Target, a SiaC family regulatory phosphoprotein domain-containing protein from Bacteroidota: MEKLIIQPTHLTPEIKFSPDENIFTISGMSAPEDVRALYYPVIEWMNKFHEEALNGNFKVFNENNPLIFKIDLNYFNSASAKFLFDILLGLKKVADTGIPSIIEWYYEEDDIDMKEAGEDIAELVEMELKYIIKPSQT

Starting binder, a nanobody of 113 residues: DVQLQASGGGSVQAGGSLRLSCVASQNLSNFFIFGWYRQVPGSQRERVALIFGERTVYAGSVEGRFTISRDNAKNSIYLQMNNLKPEDSAVYYCRARSDSRYWGQGTQVTVSS

Predicted complex (target, then binder):
């Protein structure tokens, strides 16, 4: 399956999905002017990834080598949140095919809002997240 | 500034019903997650219900008895509470999330046996 690589801008995140390398990251800032132009390719990629998982692909992922999905955003707006939710729903569908998955939600130690946003989204998708504290930037 | 005004609390006997309302000072489209929380004195606030678009989630202790809903035209979020139990007695708070979170003032619910 081809990689998905989206380069960051000052208003949009870096997105790198590479199953062969077990790299699944969304990082930086998400305040796109055109949220659909950014995230529709990501949703399409996730749909294809789910189809490949249903076909029995990605057996490399197991309990000793789980799929690790990292969400490392310092900010996201409400429009982005709707797509992050859909991305996580897509990942839940992949996990439901039997692929062990860990979703890491990064937040700065003093950013209680970011941690609670992760907790809210996790409840809504019915998934457990692993919350990772990162150093606050100065 | 965002203001959330919660109302509809009161006293009711066990098995009764109450409907809580939360009116936002802005269009609900400015937010993506709404919720109801409750707090008993001396305890942390606990999540009761969340709504995001058409999706809802409930605490296990209230599932099947409580329903969260929204009315965009009235800038309002509701919590319909049925078959109330003494354990449901608490101060109830509404919350809205955009890029930040916003809390309403509490409304007291008291359920007598």
């Amino acid at each position: 399956m081809e990689k998905l690589i989206i380069q960051p801008t000052h208003l949009t995140p870096e997105i790198k999905f590479s199953p062969d390398e077990n790299i699944f990251t969304i990082s930086g800032m998400s305040a796109p002017e055109d949220v659909r132009a950014l995230y529709y390719p990501v949703i399409e990629w996730m749909n294809k990834f789910h189809e490949e998982a249903l076909n029995g692909n990605f057996k490399v992922f197991n309990e000793n080598n789980p799929l690790i999905f990292k969400i490392d955003l310092n900010y996201f707006n409400s429009a982005s949140a709707k797509f992050l939710f859909d991305i996580l729903l897509g990942l839940k569908k992949v996990a439901d095919t039997g692929i062990p998955s860990i979703i890491e939600w990064y937040y700065e130690e003093d950013d209680i809002d970011m941690k609670e946003a992760g907790e809210d989204i996790a409840e809504l998708v019915e998934m457990e997240l692993k919350y990772i504290i990162k150093p606050s930037q100065t | 500034d965002v203001q959330l005004q919660a109302s509809g609390g009161g006293s009711v006997q066990a098995g009764g019903s109450l409907r809580l309302s939360c009116v936002a000072s802005q269009n609900l489209s400015n937010f993506f997650i709404f919720g109801w929380y409750r707090q008993v004195p001396g305890s942390q606030r606990e999540r009761v219900a969340l709504i995001f678009g058409e999706r809802t989630v409930y605490a296990g202790s209230v599932e099947g008895r409580f329903t969260i809903s929204r009315d965009n035209a009235k800038n309002s979020i509701y919590l319909q509470m049925n078959n109330l139990k003494p354990e449901d007695s608490a101060v109830y708070y509404c919350r809205a999330r955009s890029d930040s979170r916003y809390w309403g003032q509490g409304t007291q619910v008291t359920v007598s046996s």

The site is mostly helical. The target offers a hydrophobic patch around Phe76, Phe85 and Leu124, with Lys82 alongside, and an acidic stretch of Asp113, Glu116, Asp120 and Glu123. The binder's CDR1 and CDR2 loops cover the patch, while arginines from CDR3 and the framework meet the acids.

Numbering is sequential along each chain, not an antibody scheme. All structures and binding outcomes here are computed predictions, not laboratory measurements.

## Variant 1: position 52

Should the binder carry p.Phe52Leu, its predicted affinity rises. In CDR2, leucine rests against the same target residues as phenylalanine: Lys82, Phe85 and Leu124. Elsewhere, binder Asp99 loses touch with target Tyr75. The smaller hydrophobic side chain may fit more comfortably, though the contacts do not show why. This becomes the working design.

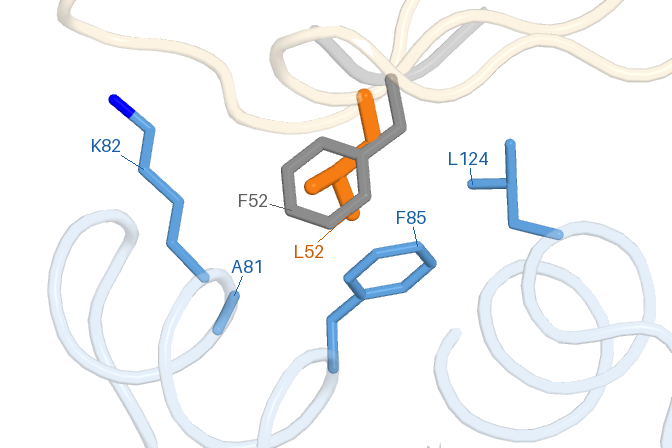
The p.Phe52Leu swap beside target Ala81, Lys82, Phe85 and Leu124, with the old side chain gray, the new one orange and target residues blue. In every panel, a dashed line is a polar contact in that particular model; some don't hold up in repeat predictions, and the text doesn't count them.

## Variant 2: position 101

The binder is altered by p.Arg101Ala, and its modelled grip tightens. The CDR3 arginine forms a salt bridge with target Glu116, whereas alanine only grazes target Asp113. Meanwhile, binder Leu50 gains contact with target Asp120, and binder Asp99 returns to target Tyr75. Better seating elsewhere may outweigh the lost charge pair. The swap is kept.

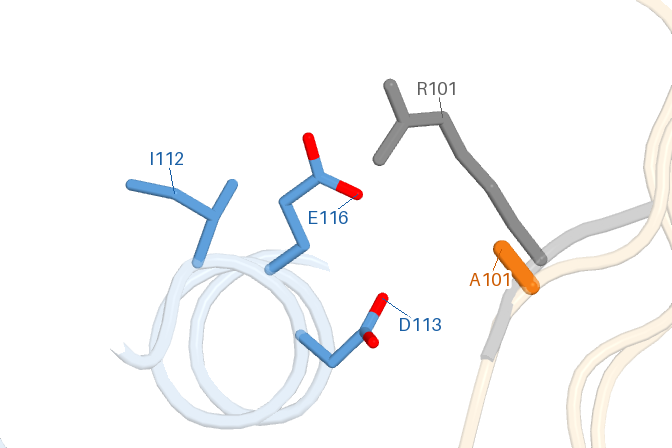
The p.Arg101Ala swap near target Ile112, Asp113 and Glu116.

## Variant 3: position 33

The thing to know about p.Ile33Met is that it weakens the predicted interaction. Methionine keeps this CDR1 position against target Asp120 and Leu124 and also reaches Ile121. However, binder Arg47 and Leu50 lose their contacts with target Asp120, and binder Arg55 loses its hydrogen bond to the target's Leu124 backbone. The longer side chain may push its neighbours out of place. The working design keeps isoleucine.

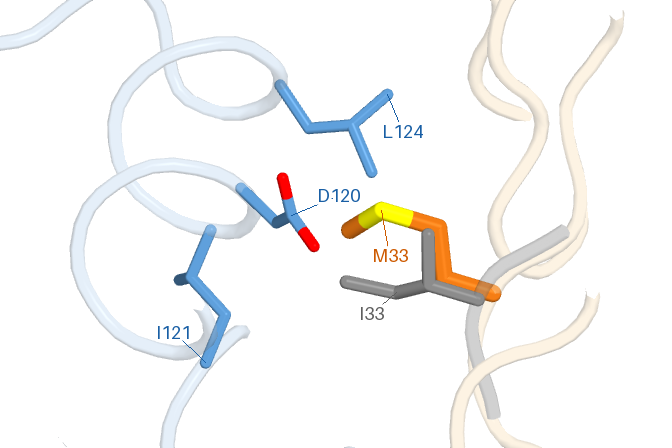
The p.Ile33Met swap with target Asp120, Ile121 and Leu124.

## Variant 4: positions 53 and 100

Evaluated together, p.Gly53Asp and p.Ser100Arg help predicted binding. In CDR2, a glycine with no lasting contact gives way to an aspartate that forms a salt bridge with target Lys82. In CDR3, serine's hydrogen bond to target Asp113 is replaced by arginine lying against that residue. Both new charges complement the target, but this variant alone cannot divide the credit. Both swaps go forward.

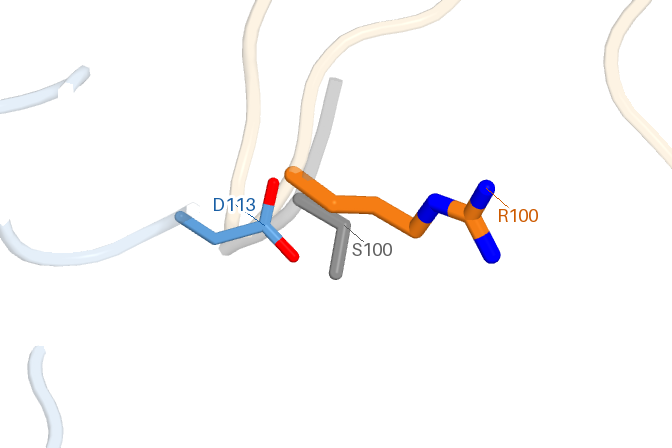
The p.Ser100Arg swap beside target Asp113.

## Variant 5: position 100

A note on p.Arg100Asn: it lowers computed affinity. Both side chains lie against target Asp113, so the difference may come from losing arginine's reach or its positive charge, which can attract an acidic surface even without a salt bridge. Arginine stays.

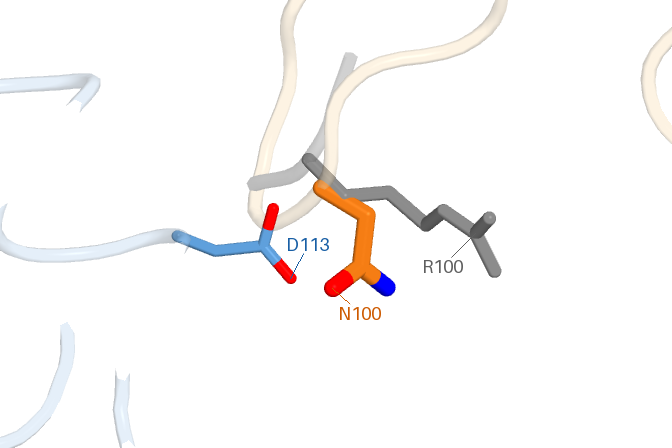
The p.Arg100Asn swap beside target Asp113.

## Variant 6: position 98

In the p.Ser98His variant, predicted binding is diminished. This CDR3 serine only brushes target Ser78, and histidine finds no stable partner. The backbone hydrogen bond from binder Asn30 to target Ser78 also disappears, suggesting that the bulkier ring disturbs CDR1. The swap is dropped.

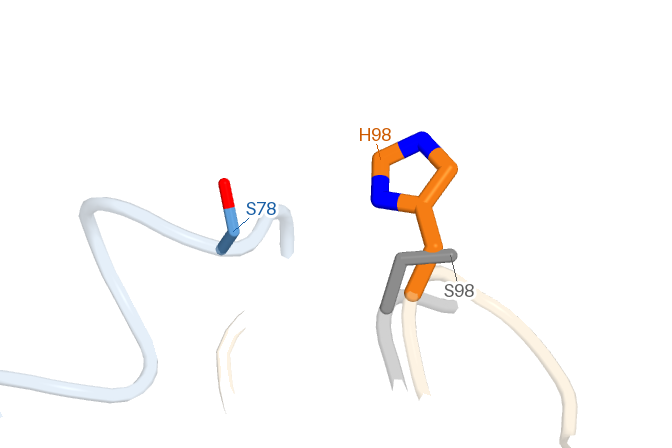
The p.Ser98His swap near target Ser78.

## Variant 7: position 50

Should the binder carry p.Leu50Ser, its affinity is expected to fall. The CDR2 leucine sits against target Leu124, which the small, polar serine scarcely reaches. Binder Arg95 gains a salt bridge with target Glu116, apparently too little to replace the hydrophobic contact. Leucine stays.

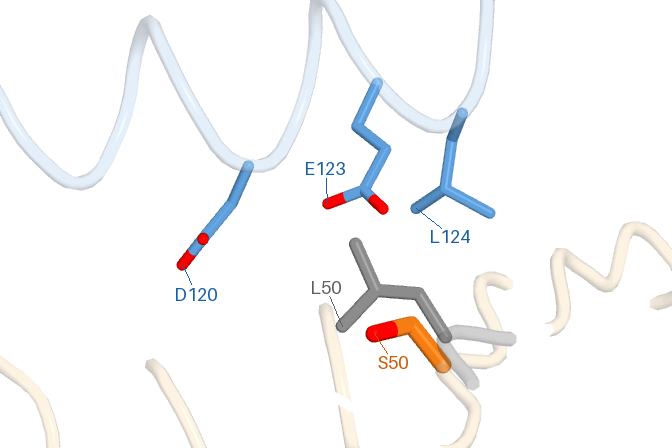
The p.Leu50Ser swap with target Asp120, Glu123 and Leu124.

## Variant 8: position 53

The binder is altered by p.Asp53Ser, and its modelled grip stays about as it was. Serine gives up the salt bridge and only skims target Lys82. That bridge therefore seems to add little, which points to binder Arg100 as the likelier source of the gain in variant 4. The working design keeps aspartate.

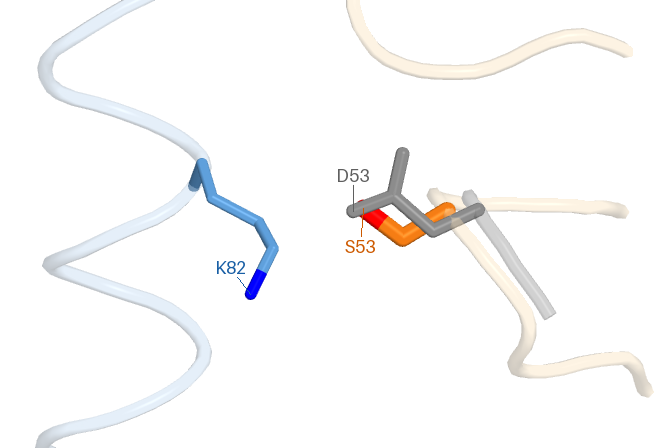
The p.Asp53Ser swap beside target Lys82.

## Variant 9: position 31

What matters about p.Phe31Val is that it weakens the predicted interaction. This CDR1 phenylalanine makes only glancing contact with target Ser78 and Lys82, and valine retains the first. The clearer losses are next door: binder Asn30 loses its backbone hydrogen bond to target Ser78, and binder Phe32 leaves target Phe76 and Ile121. The ring at position 31 probably supports the loop's shape, and it is retained.

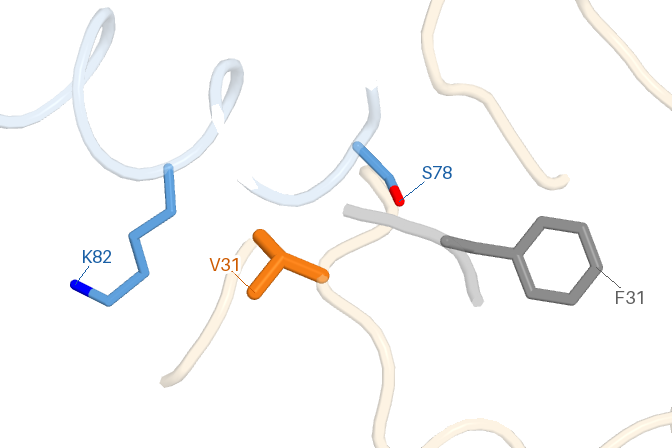
The p.Phe31Val swap near target Ser78 and Lys82, with the old binder laid onto the new pose.

## Variant 10: positions 50 and 53

Evaluated as a pair, p.Leu50Val and p.Asp53Ile hurt predicted binding severely. Valine still meets target Leu124, while isoleucine replaces the salt bridge to target Lys82 with simple packing. These modest changes do not explain so large a drop. Two beta-branched residues may strain CDR2, but neither is tested alone. Neither goes forward.

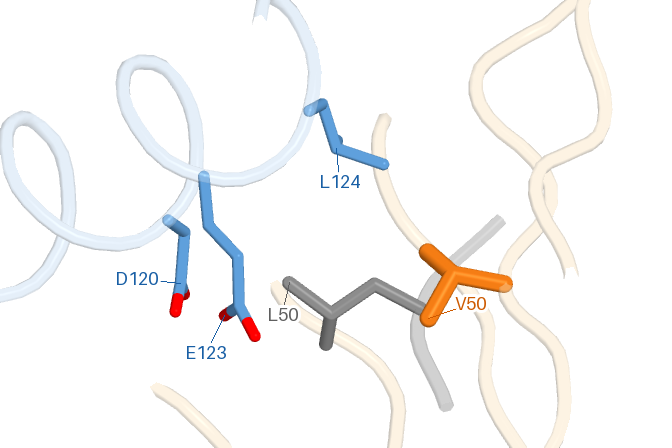
The p.Leu50Val swap with target Asp120, Glu123 and Leu124.

## Variant 11: position 50

A note on p.Leu50Gln: it reduces computed affinity. Glutamine trades leucine's packing against target Leu124 for a hydrogen bond to target Asp120. Together with the serine result, this suggests that a polar group is a poor substitute for hydrophobic contact here, even when it finds a partner. The working design is unchanged.

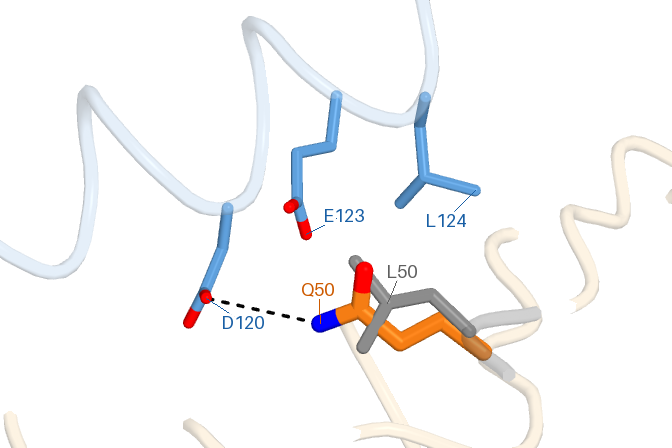
The p.Leu50Gln swap with target Asp120, Glu123 and Leu124.

## Variant 12: position 51

In the p.Ile51Lys variant, predicted binding is roughly preserved. Either CDR2 side chain has only marginal contact with target Leu124, which may explain the tolerance. Binder Arg95 gains a salt bridge with target Glu116, while binder Phe32 loses target Ile121. The swap is not adopted.

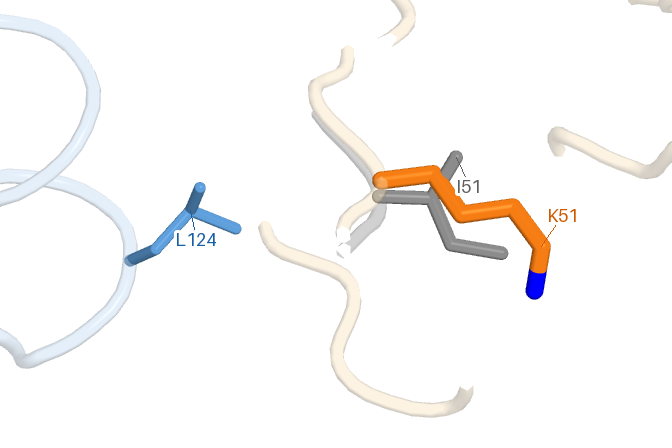
The p.Ile51Lys swap near target Leu124.

## Variant 13: position 33

Should the binder carry p.Ile33Val, its predicted affinity rises. Valine keeps isoleucine's contacts with target Asp120 and Leu124, and binder Arg97 gains a salt bridge with target Asp113. Given the loss with methionine, space here seems limited, and a shorter side chain may let the surrounding loops settle. Valine joins the working design.

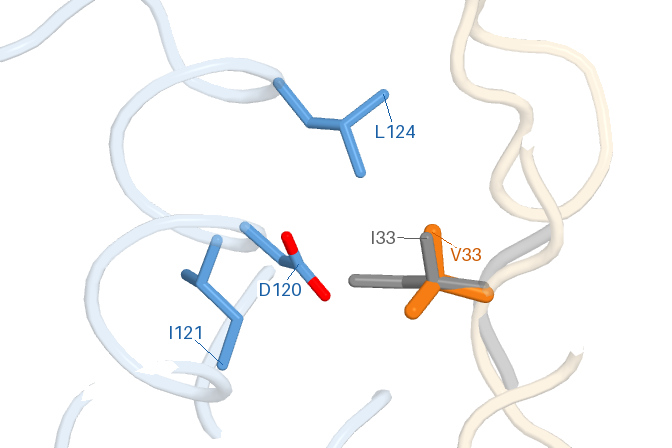
The p.Ile33Val swap with target Asp120, Ile121 and Leu124.

## Variant 14: position 30

The binder is altered by p.Asn30His, leaving its modelled grip much the same. This CDR1 position hydrogen-bonds to target Ser78 through the backbone, and histidine preserves that bond, so the side chain probably matters little. Asparagine stays.

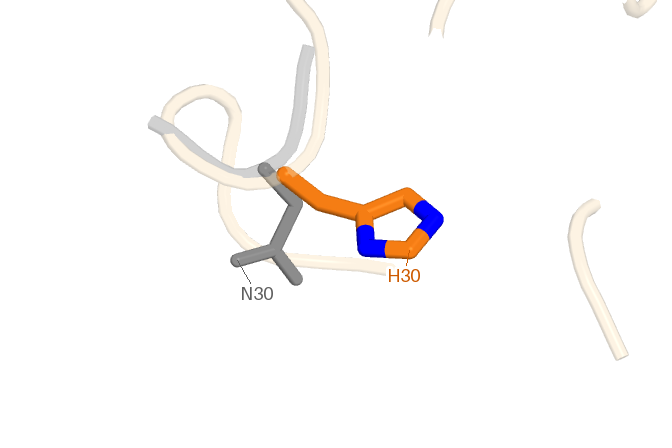
The p.Asn30His swap, with no target residue close enough to be drawn.

## Variant 15: position 97

The thing to know about p.Arg97Lys is that it weakens the computed interaction. In CDR3, arginine forms salt bridges with target Asp113, Glu116 and Asp120. Lysine keeps only the first, although the hydrogen bond to the target's Asp113 backbone and packing against its Glu116 and Ala117 persist.

Elsewhere, binder Arg95 picks up target Glu116 and binder Phe32 reaches target Ala117, but binder Arg55 loses its bridge to target Glu126. Arginine's broad guanidinium group likely spans several acids in a way that lysine's single amine cannot. Arginine is retained.

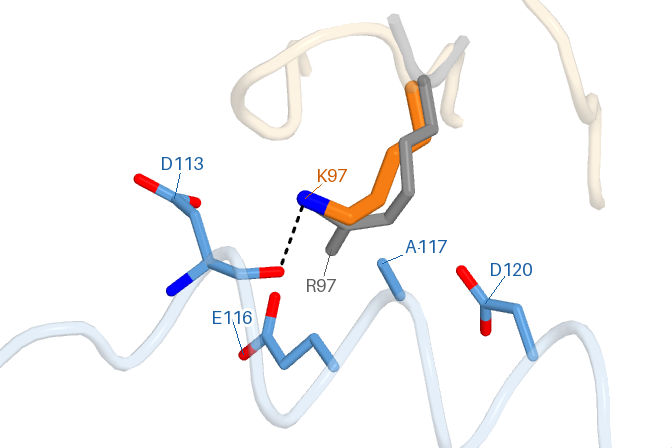
The p.Arg97Lys swap with target Asp113, Glu116, Ala117 and Asp120.

## Variant 16: position 52

In the p.Leu52Arg variant, predicted binding is diminished. Arginine still lies against target Phe85 and Leu124, but binder Phe32 shifts onto those same residues from target Phe76 and Ser78, and binder Asn30 loses its bond to target Ser78. A long, charged side chain on this hydrophobic patch seems to unsettle CDR1. Leucine stays.

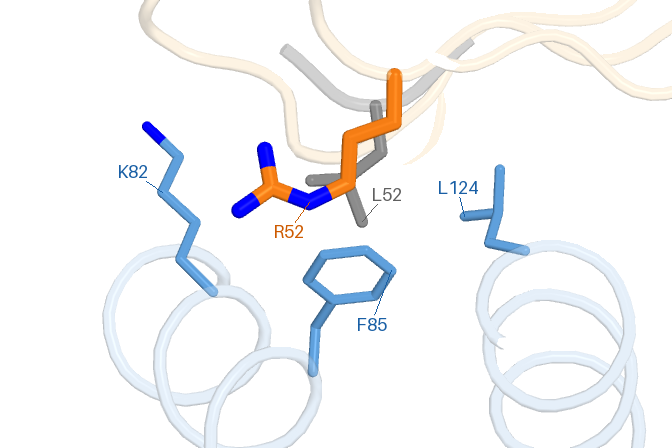
The p.Leu52Arg swap with target Lys82, Phe85 and Leu124.

## The resulting design

The best design overall is variant 13, carrying p.Ile33Val, p.Phe52Leu, p.Gly53Asp, p.Ser100Arg and p.Arg101Ala. It is predicted to bind far better than the starting binder, and its interface is modelled with confidence.

Its sequence: DVQLQASGGGSVQAGGSLRLSCVASQNLSNFFVFGWYRQVPGSQRERVALILDERTVYAGSVEGRFTISRDNAKNSIYLQMNNLKPEDSAVYYCRARSDRAYWGQGTQVTVSS

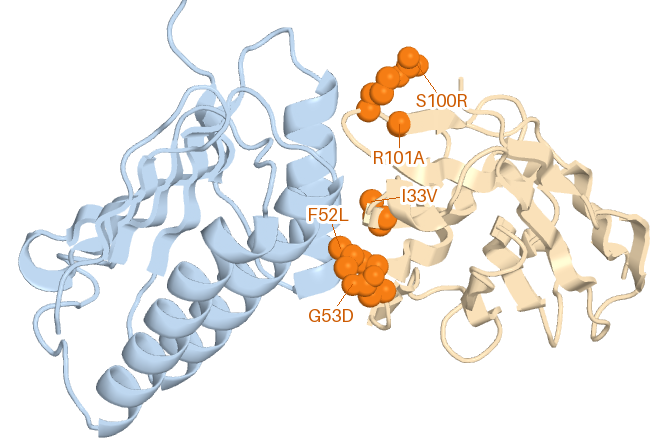
The final complex, target pale blue and binder pale orange, with side chains that differ from the start as orange spheres.

On the target's hydrophobic patch, the predictions favor nonpolar binder side chains of modest size: Val33, Leu50 and Leu52, all gathered around target Leu124. Binder Phe32 covers target Phe76, Ala81 and Ile121, apparently supported by its neighbour Phe31.

Along the acidic stretch, they favor arginine at binder positions 97 and 100, but alanine over arginine at 101, so the placement of charge seems to count for more than its total. Binder Arg47, Arg55, Arg95, Val57 and Asp99 complete the interface, though, like Phe32, they are untested. Binder positions 30, 51 and 53 each tolerate the one swap tried there alone.

The predictions argue against polar residues at binder position 50, a long side chain at 33, arginine at 52, lysine at 97, added bulk at 98, trimming the ring at 31, and pairing Val50 with Ile53.